Scientist: The starting design is a 66-residue minibinder against a fimbrial-type adhesion domain-containing protein from Enterobacterales.

Target: MATLLAFMPFPGYVQAFSTIATVKVKVLSAPCIVNGNRDIPIDFGNDIIISRIDSRIYERPIPYVLDCSSATSKSLKMQLRGGGASFDTTVLSTSKANLAIELKSNGTKMAVNSWHNFTDPARPALSAVLVKNRSGTVTGGAFTATSTLLVEYQ

Starting binder: GIVLEEKTYKMKMSKEDAEKLVDFIEEEPDEFLKLLGIDYAEIEIELSQPNGNIYRVSHIKARRPQ

Structure prediction before any mutation:
Amino acid sequence: MATLLAFMPFPGYVQAFSTIATVKVKVLSAPCIVNGNRDIPIDFGNDIIISRIDSRIYERPIPYVLDCSSATSKSLKMQLRGGGASFDTTVLSTSKANLAIELKSNGTKMAVNSWHNFTDPARPALSAVLVKNRSGTVTGGAFTATSTLLVEYQ
Amino acid sequence: GIVLEEKTYKMKMSKEDAEKLVDFIEEEPDEFLKLLGIDYAEIEIELSQPNGNIYRVSHIKARRPQ
Repeated sequence: MATLLAFMPFPGYVQAFSTIATVKVKVLSAPCIVNGNRDIPIDFGNDIIISRIDSRIYERPIPYVLDCSSATSKSLKMQLRGGGASFDTTVLSTSKANLAIELKSNGTKMAVNSWHNFTDPARPALSAVLVKNRSGTVTGGAFTATSTLLVEYQ
Repeated sequence: GIVLEEKTYKMKMSKEDAEKLVDFIEEEPDEFLKLLGIDYAEIEIELSQPNGNIYRVSHIKARRPQ
């Protein structure tokens, strides 16, 4: 006695998507490693005389080191990125009102957030100098500021 | 920069979700790279229908601050 089993194939299924998103990510390397990925601390000291802040006297070098051994071109550019001061957006703001930092490349003002070209290995000498808003008052006490040195291909 | 690695992600989703993904990557590429653990990348995005029709393309080059 054989029982007849009807095997009925079911039609397919409904997919609930309408779009294929293809995202291609090309992971890049920067041309240079800046200071071995370590911070570059700058200390202006604790004997600053506020009346003598004049964009000249309180200047410190920024002793950065670049490892550009993996770079495929010597035509590079650099930028010191950070917050611009409210009284002058071309100078770096600090934690202290009316006190800012002017950045220099080879002795000439280098505006914050502005790209400056160089040809490796001729690397610019960077420096930082205290400046103040002469229309305001700078109080005593400690201050801090931050900036990021970026290096890219031209 | 030098291309260190190239990864391609294909994802099936609704059109609405795909548009939100592209908008997020275009508006906040640093956050997208942070999610991937990547510091610097070129990102190419292509939205297509299952039949192969391409209806949106985006190109972003982004670098996270160190």

How does it sit?

Colleague: Its first two strands flank the target strand running from T19 to L28, pairing with it through backbone hydrogen bonds. Binder side chains such as L4, Y9, M11 and I45 cover that strand's valines, and R63 on the binder's third strand forms a salt bridge with target E152. All structures and outcomes here are computed predictions, with nothing measured in an assay.

Scientist: What does the first round, I2L/Y55F, do?

Colleague: It ranks about the same, so the start remains the template, the best design so far. Loop residue 2 keeps its backbone bond to target S29. F55 still lies against target T19 without the tyrosine's hydrogen bond, suggesting that the hydroxyl is dispensable.

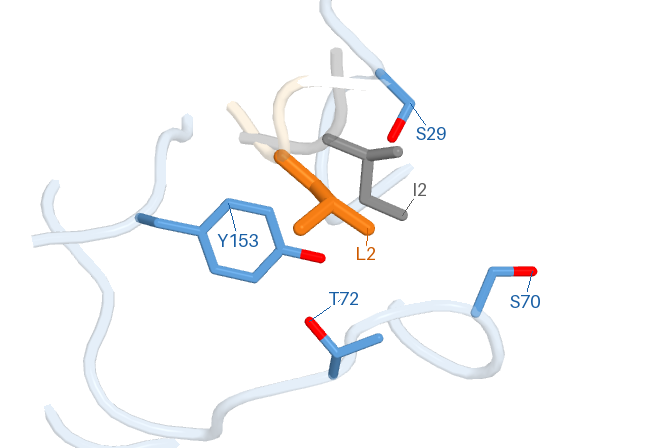
I2L near target S29, S70, T72 and Y153, with the old side chain gray, the new one orange and target residues blue. In every panel, a dashed line is a polar contact in that particular model; the discussion ignores those that don't recur across predictions.

Scientist: And E5N/Y9W, in the first strand?

Colleague: The ranking hardly moves, and the template stays. N5 holds target V27 as the glutamate did. The larger W9 covers target V23 as well as V25, without apparent benefit.

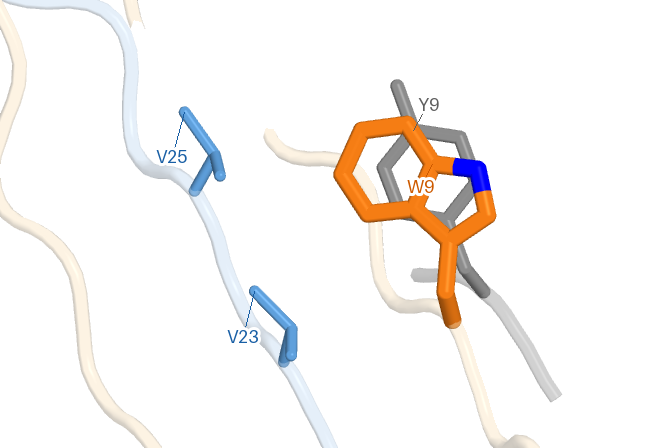
Y9W beside target V23 and V25.

Scientist: What about A41F/S48N, in the second strand?

Colleague: That ranks far lower, with no reliable pose to inspect. A41 only grazed target V25 to L28, and S48 paired with target I20 through its backbone. A phenyl ring at 41 may crowd the paired strands, though either mutation could be responsible.

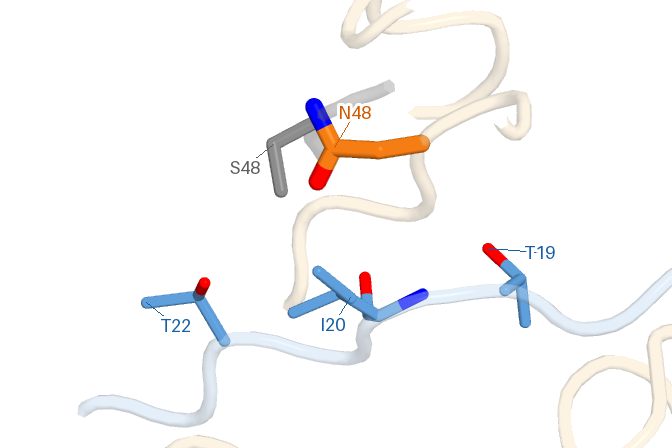
S48N with target T19, I20 and T22.

Scientist: How does E44F/R63E fare?

Colleague: It ranks level with the template, which stays. F44 trades a salt bridge with target K24 for packing against K24 and K26, whose long hydrocarbon stems can support a ring. E63 puts like charge beside target E152. Either neither salt bridge matters much here, or the changes offset each other.

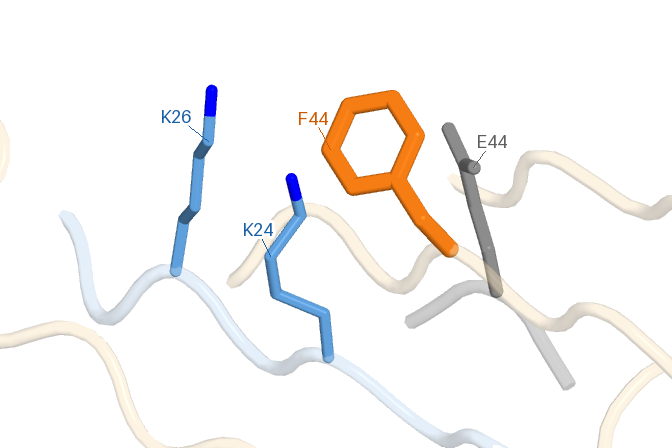
E44F beside target K24 and K26.

Scientist: And S48K/K61F?

Colleague: This ranks higher and becomes the template. K48 keeps the backbone bond to target I20. Where K61 touched only target L28, F61 packs against L28, W115 and E152, and its backbone bonds to target R81. An aromatic ring plausibly suits that leucine and tryptophan, although the two mutations aren't separated.

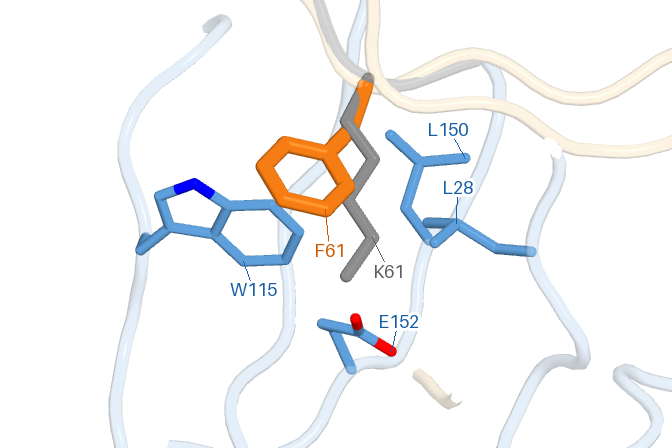
K61F with target L28, W115, L150 and E152, the old binder overlaid on the new pose.

Scientist: What happens with E5M/A62I?

Colleague: It is expected to be a weaker binder and is dropped. M5 keeps the contacts with target V27, while I62 loses alanine's faint touch on target L150. Binder R63, which in this template reaches target T148 and L149, loses both. The branched isoleucine may be disturbing its neighbour.

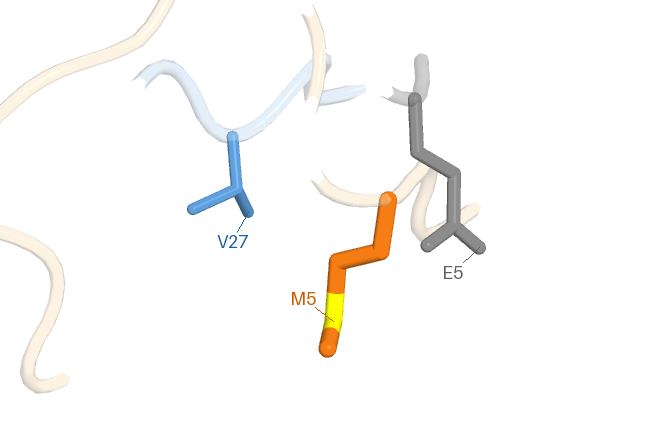
E5M beside target V27.

Scientist: What does K7R/A41G give?

Colleague: A design that ranks far higher, and both mutations enter the template. R7 keeps the backbone bond to target V25, and G41 only brushes the target. The gains are in the binder's helices: I25 meets target V23, P29 packs against target R81, and D30 forms a salt bridge with R81. Removing the methyl at 41 might let the binder settle closer, which would fit the A41F round, but R7 may contribute too.

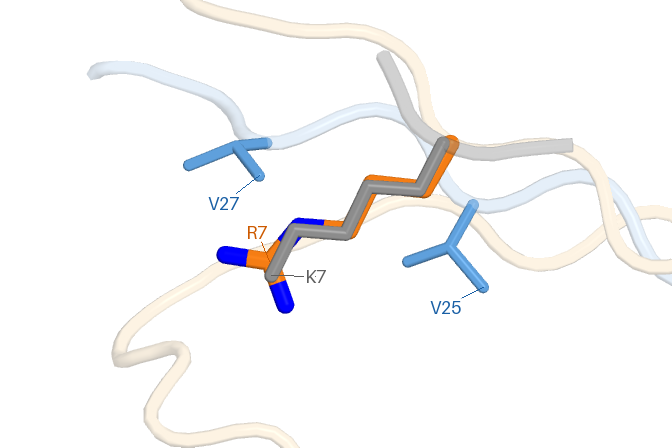
K7R with target V25 and V27.

Scientist: Then E44G/Y55L?

Colleague: It ranks lower, so the template stands. G44 keeps its backbone bond to target K24 but loses the salt bridge, which in this template is with K26. L55 scarcely reaches target T19. Phenylalanine was tolerated at both positions, so lost side-chain bulk, or glycine's flexibility in a strand, seems likelier than lost polar bonds.

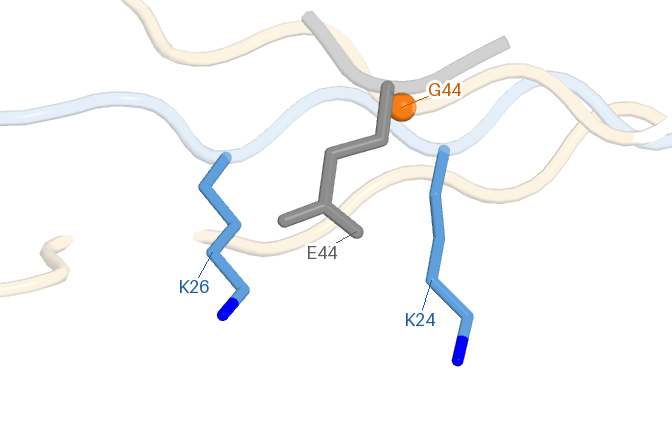
E44G beside target K24 and K26.

Scientist: And E42L/I43N, in the same strand?

Colleague: It ranks far lower, and no dependable pose emerges. E42 paired with target K26 and lay along its side chain. I43 hardly touched the target, so it may support the binder's own core, where a polar asparagine would fit badly. Losing the acid beside K26 could also matter.

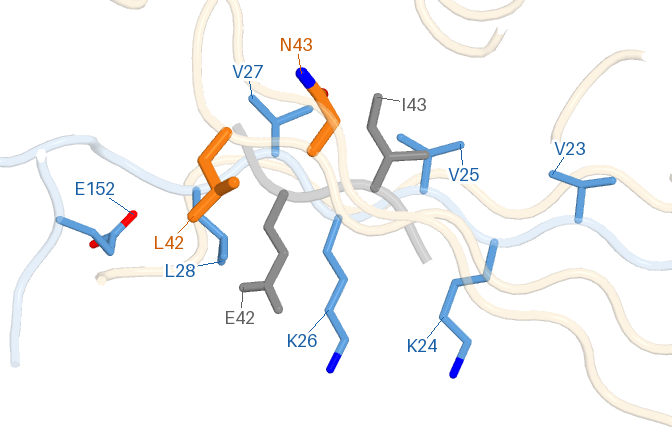
E42L/I43N with target V23 to L28 and E152.

Scientist: What about F32M/R63Q?

Colleague: A much weaker binder is expected. F32, on the second helix, covered target V23 and V25, whereas M32 makes no lasting contact. R63 packed against target V34, T148 and L150 and bonded to the L149 backbone, but the shorter Q63 only skims that area. Either loss could account for the drop.

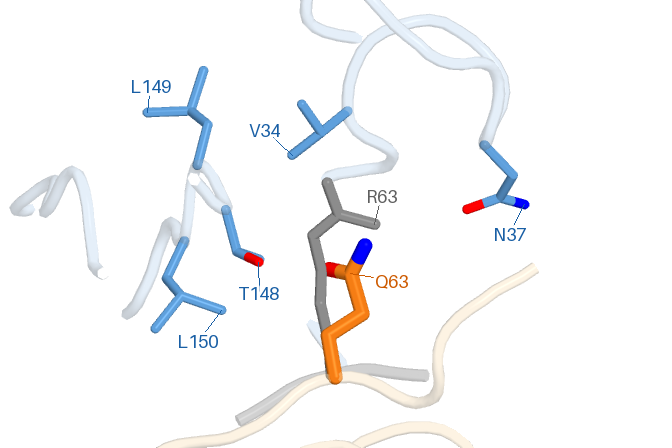
R63Q with target V34, N37 and T148 to L150.

Scientist: How about M11F/M13Q?

Colleague: The pair ranks lower. F11 packs against target A21 instead of V23. Q13 keeps its backbone bond to target T19 but loses the one to S18, along with its packing on A21. Flexible, nonpolar methionines may fit these small target side chains better.

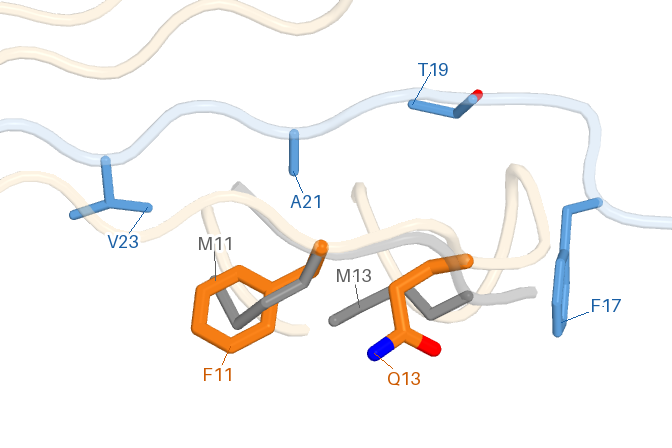
M11F/M13Q with target F17, T19, A21 and V23.

Scientist: And E5D/D30E, which keeps both charges?

Colleague: It ranks below the template. D5 retains the contacts with target V27. E30, one methylene longer than aspartate, loses the salt bridge to target R81 and the hydrogen bond to T148. That suggests length matters at 30, though aspartate's poor fit in strands could also cost something at 5.

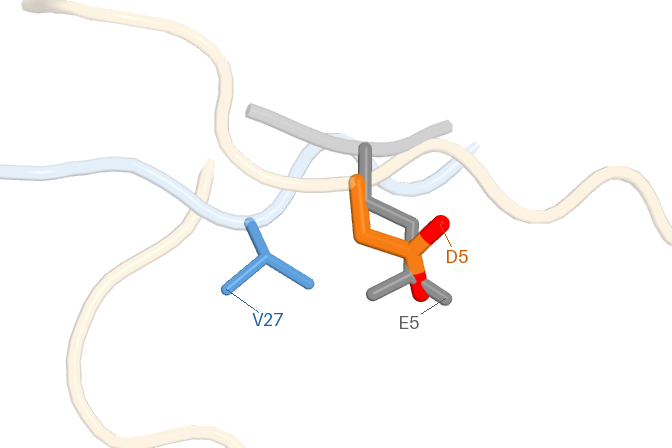
E5D beside target V27.

Scientist: What does L4I/F61L do?

Colleague: It ranks far lower. L4 spanned target V27, L28 and S29, while I4 reaches only V27. L61 loses target W115 and E152 and barely meets L28. Binder P29 and D30 also let go of target R81. Both replacements are hydrophobic, so shape and size appear to count.

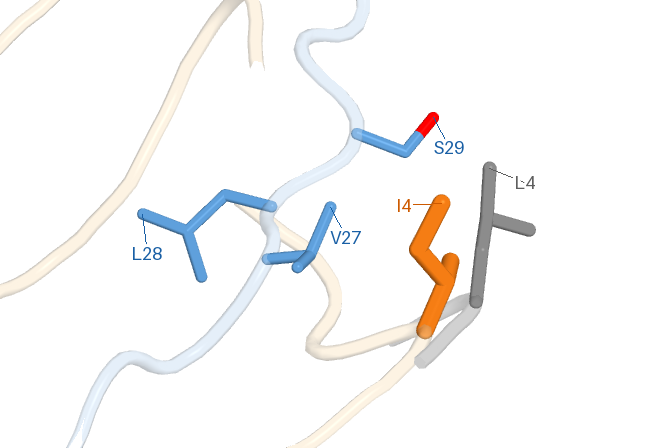
L4I with target V27, L28 and S29.

Scientist: And L4N/E46R?

Colleague: This is expected to be a far weaker binder. N4 gains a hydrogen bond to target S29 but gives up leucine's packing, while R46 keeps the backbone bond to target T22. Both replacements at 4 shrink its nonpolar contact, which points toward leucine, although neither comes alone.

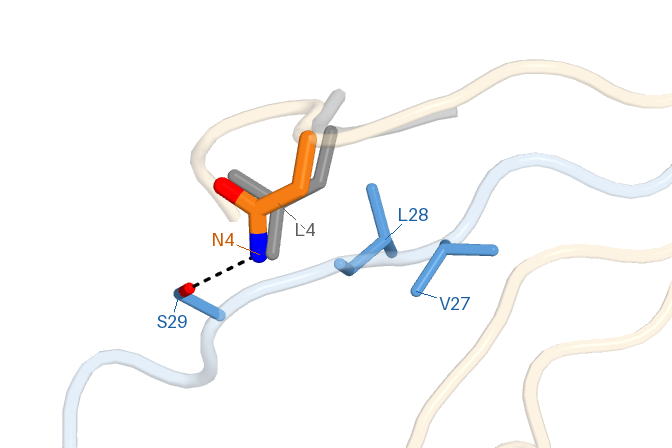
L4N with target V27, L28 and S29.

Scientist: What about E6F/I45V?

Colleague: It ranks much lower, yet F6 still lies against target K26 and V45 against V23. Elsewhere, binder G1 shifts from target E152 to S70, and binder P29 leaves target R81. The contacts at the mutated positions don't explain the drop.

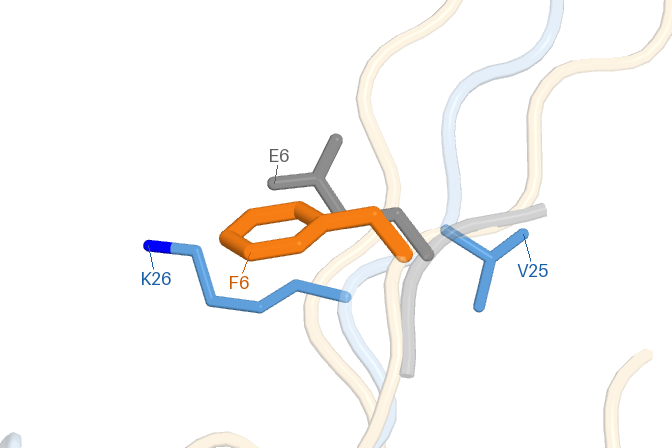
E6F with target V25 and K26, the old binder overlaid on the new pose.

Scientist: How does K12R/R63E come out?

Colleague: Far lower in rank. R12 rests on target S18 instead of F17, and binder M13 and K15 lose their bonds to S18. E63 gives up arginine's packing and its bond to the target L149 backbone. R63E was tolerated earlier, when the arginine paired with target E152, so its value may depend on its newer setting. K12R could also be the cause.

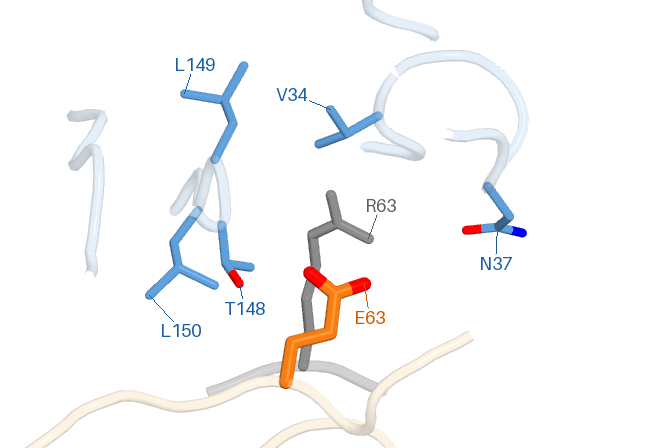
R63E with target V34, N37 and T148 to L150.

Scientist: And H59K/R64A?

Colleague: It ranks higher and becomes the template. Neither position, in the third strand and the loop after it, holds a steady target contact before or after. Binder E42 and R63 even lose some packing, so the contacts leave this gain unexplained.

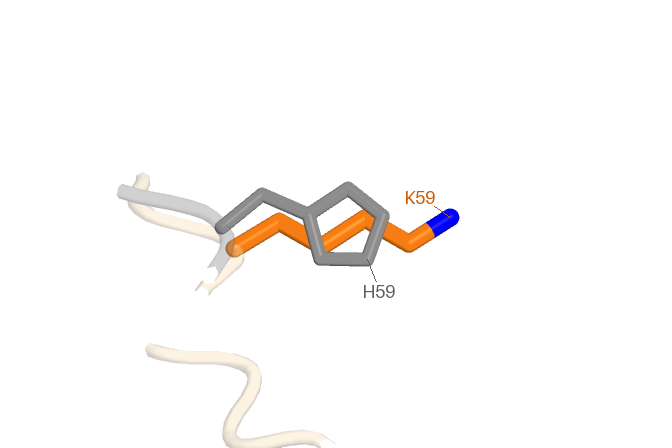
H59K, with no target residue near enough to be drawn.

Scientist: Which design is best overall?

Colleague: That one, carrying K7R/A41G/S48K/H59K/K61F/R64A. It ranks far higher than the start, and its interface is predicted with confidence.

Its sequence: GIVLEERTYKMKMSKEDAEKLVDFIEEEPDEFLKLLGIDYGEIEIELKQPNGNIYRVSKIFARAPQ

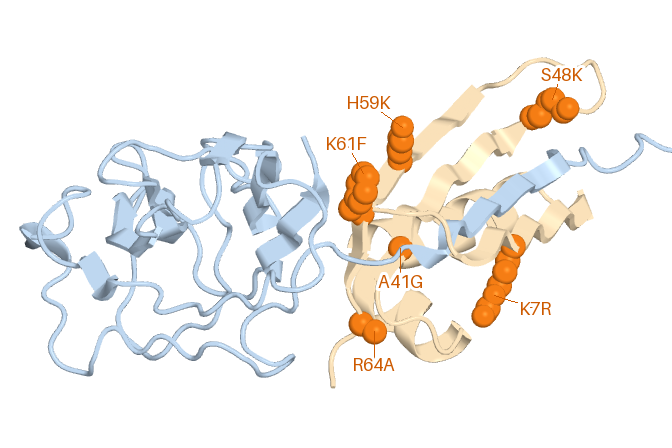
The whole final complex, with the target pale blue, the binder pale orange and side chains that differ from the start as orange spheres.

Scientist: So what does this target want from a binder?

Colleague: The predictions favor backbone pairing along both sides of target T19 to L28, with nonpolar side chains over that strand. On the binder, that means leucine at 4 against target V27 and L28, methionines at 11 and 13 near A21, and I25, F32 and I45 around V23. Binder Y40 links target L28 with E152, and a ring at 55 covers T19.

Beyond that strand, they favor binder F61 against target L28 and W115, a short acid at 30 for target R81, and arginine at 63 reaching target T148 and L149. Glycine at 41 comes with the largest gain, while 2, 9 and 44 tolerate some substitution.

They disfavor bulk at 41, glycine at 44, a polar residue at 43, smaller side chains at 32, 55 and 61, and even similar replacements at 4 and 30. Because mutations come in pairs, each of these preferences remains an inference.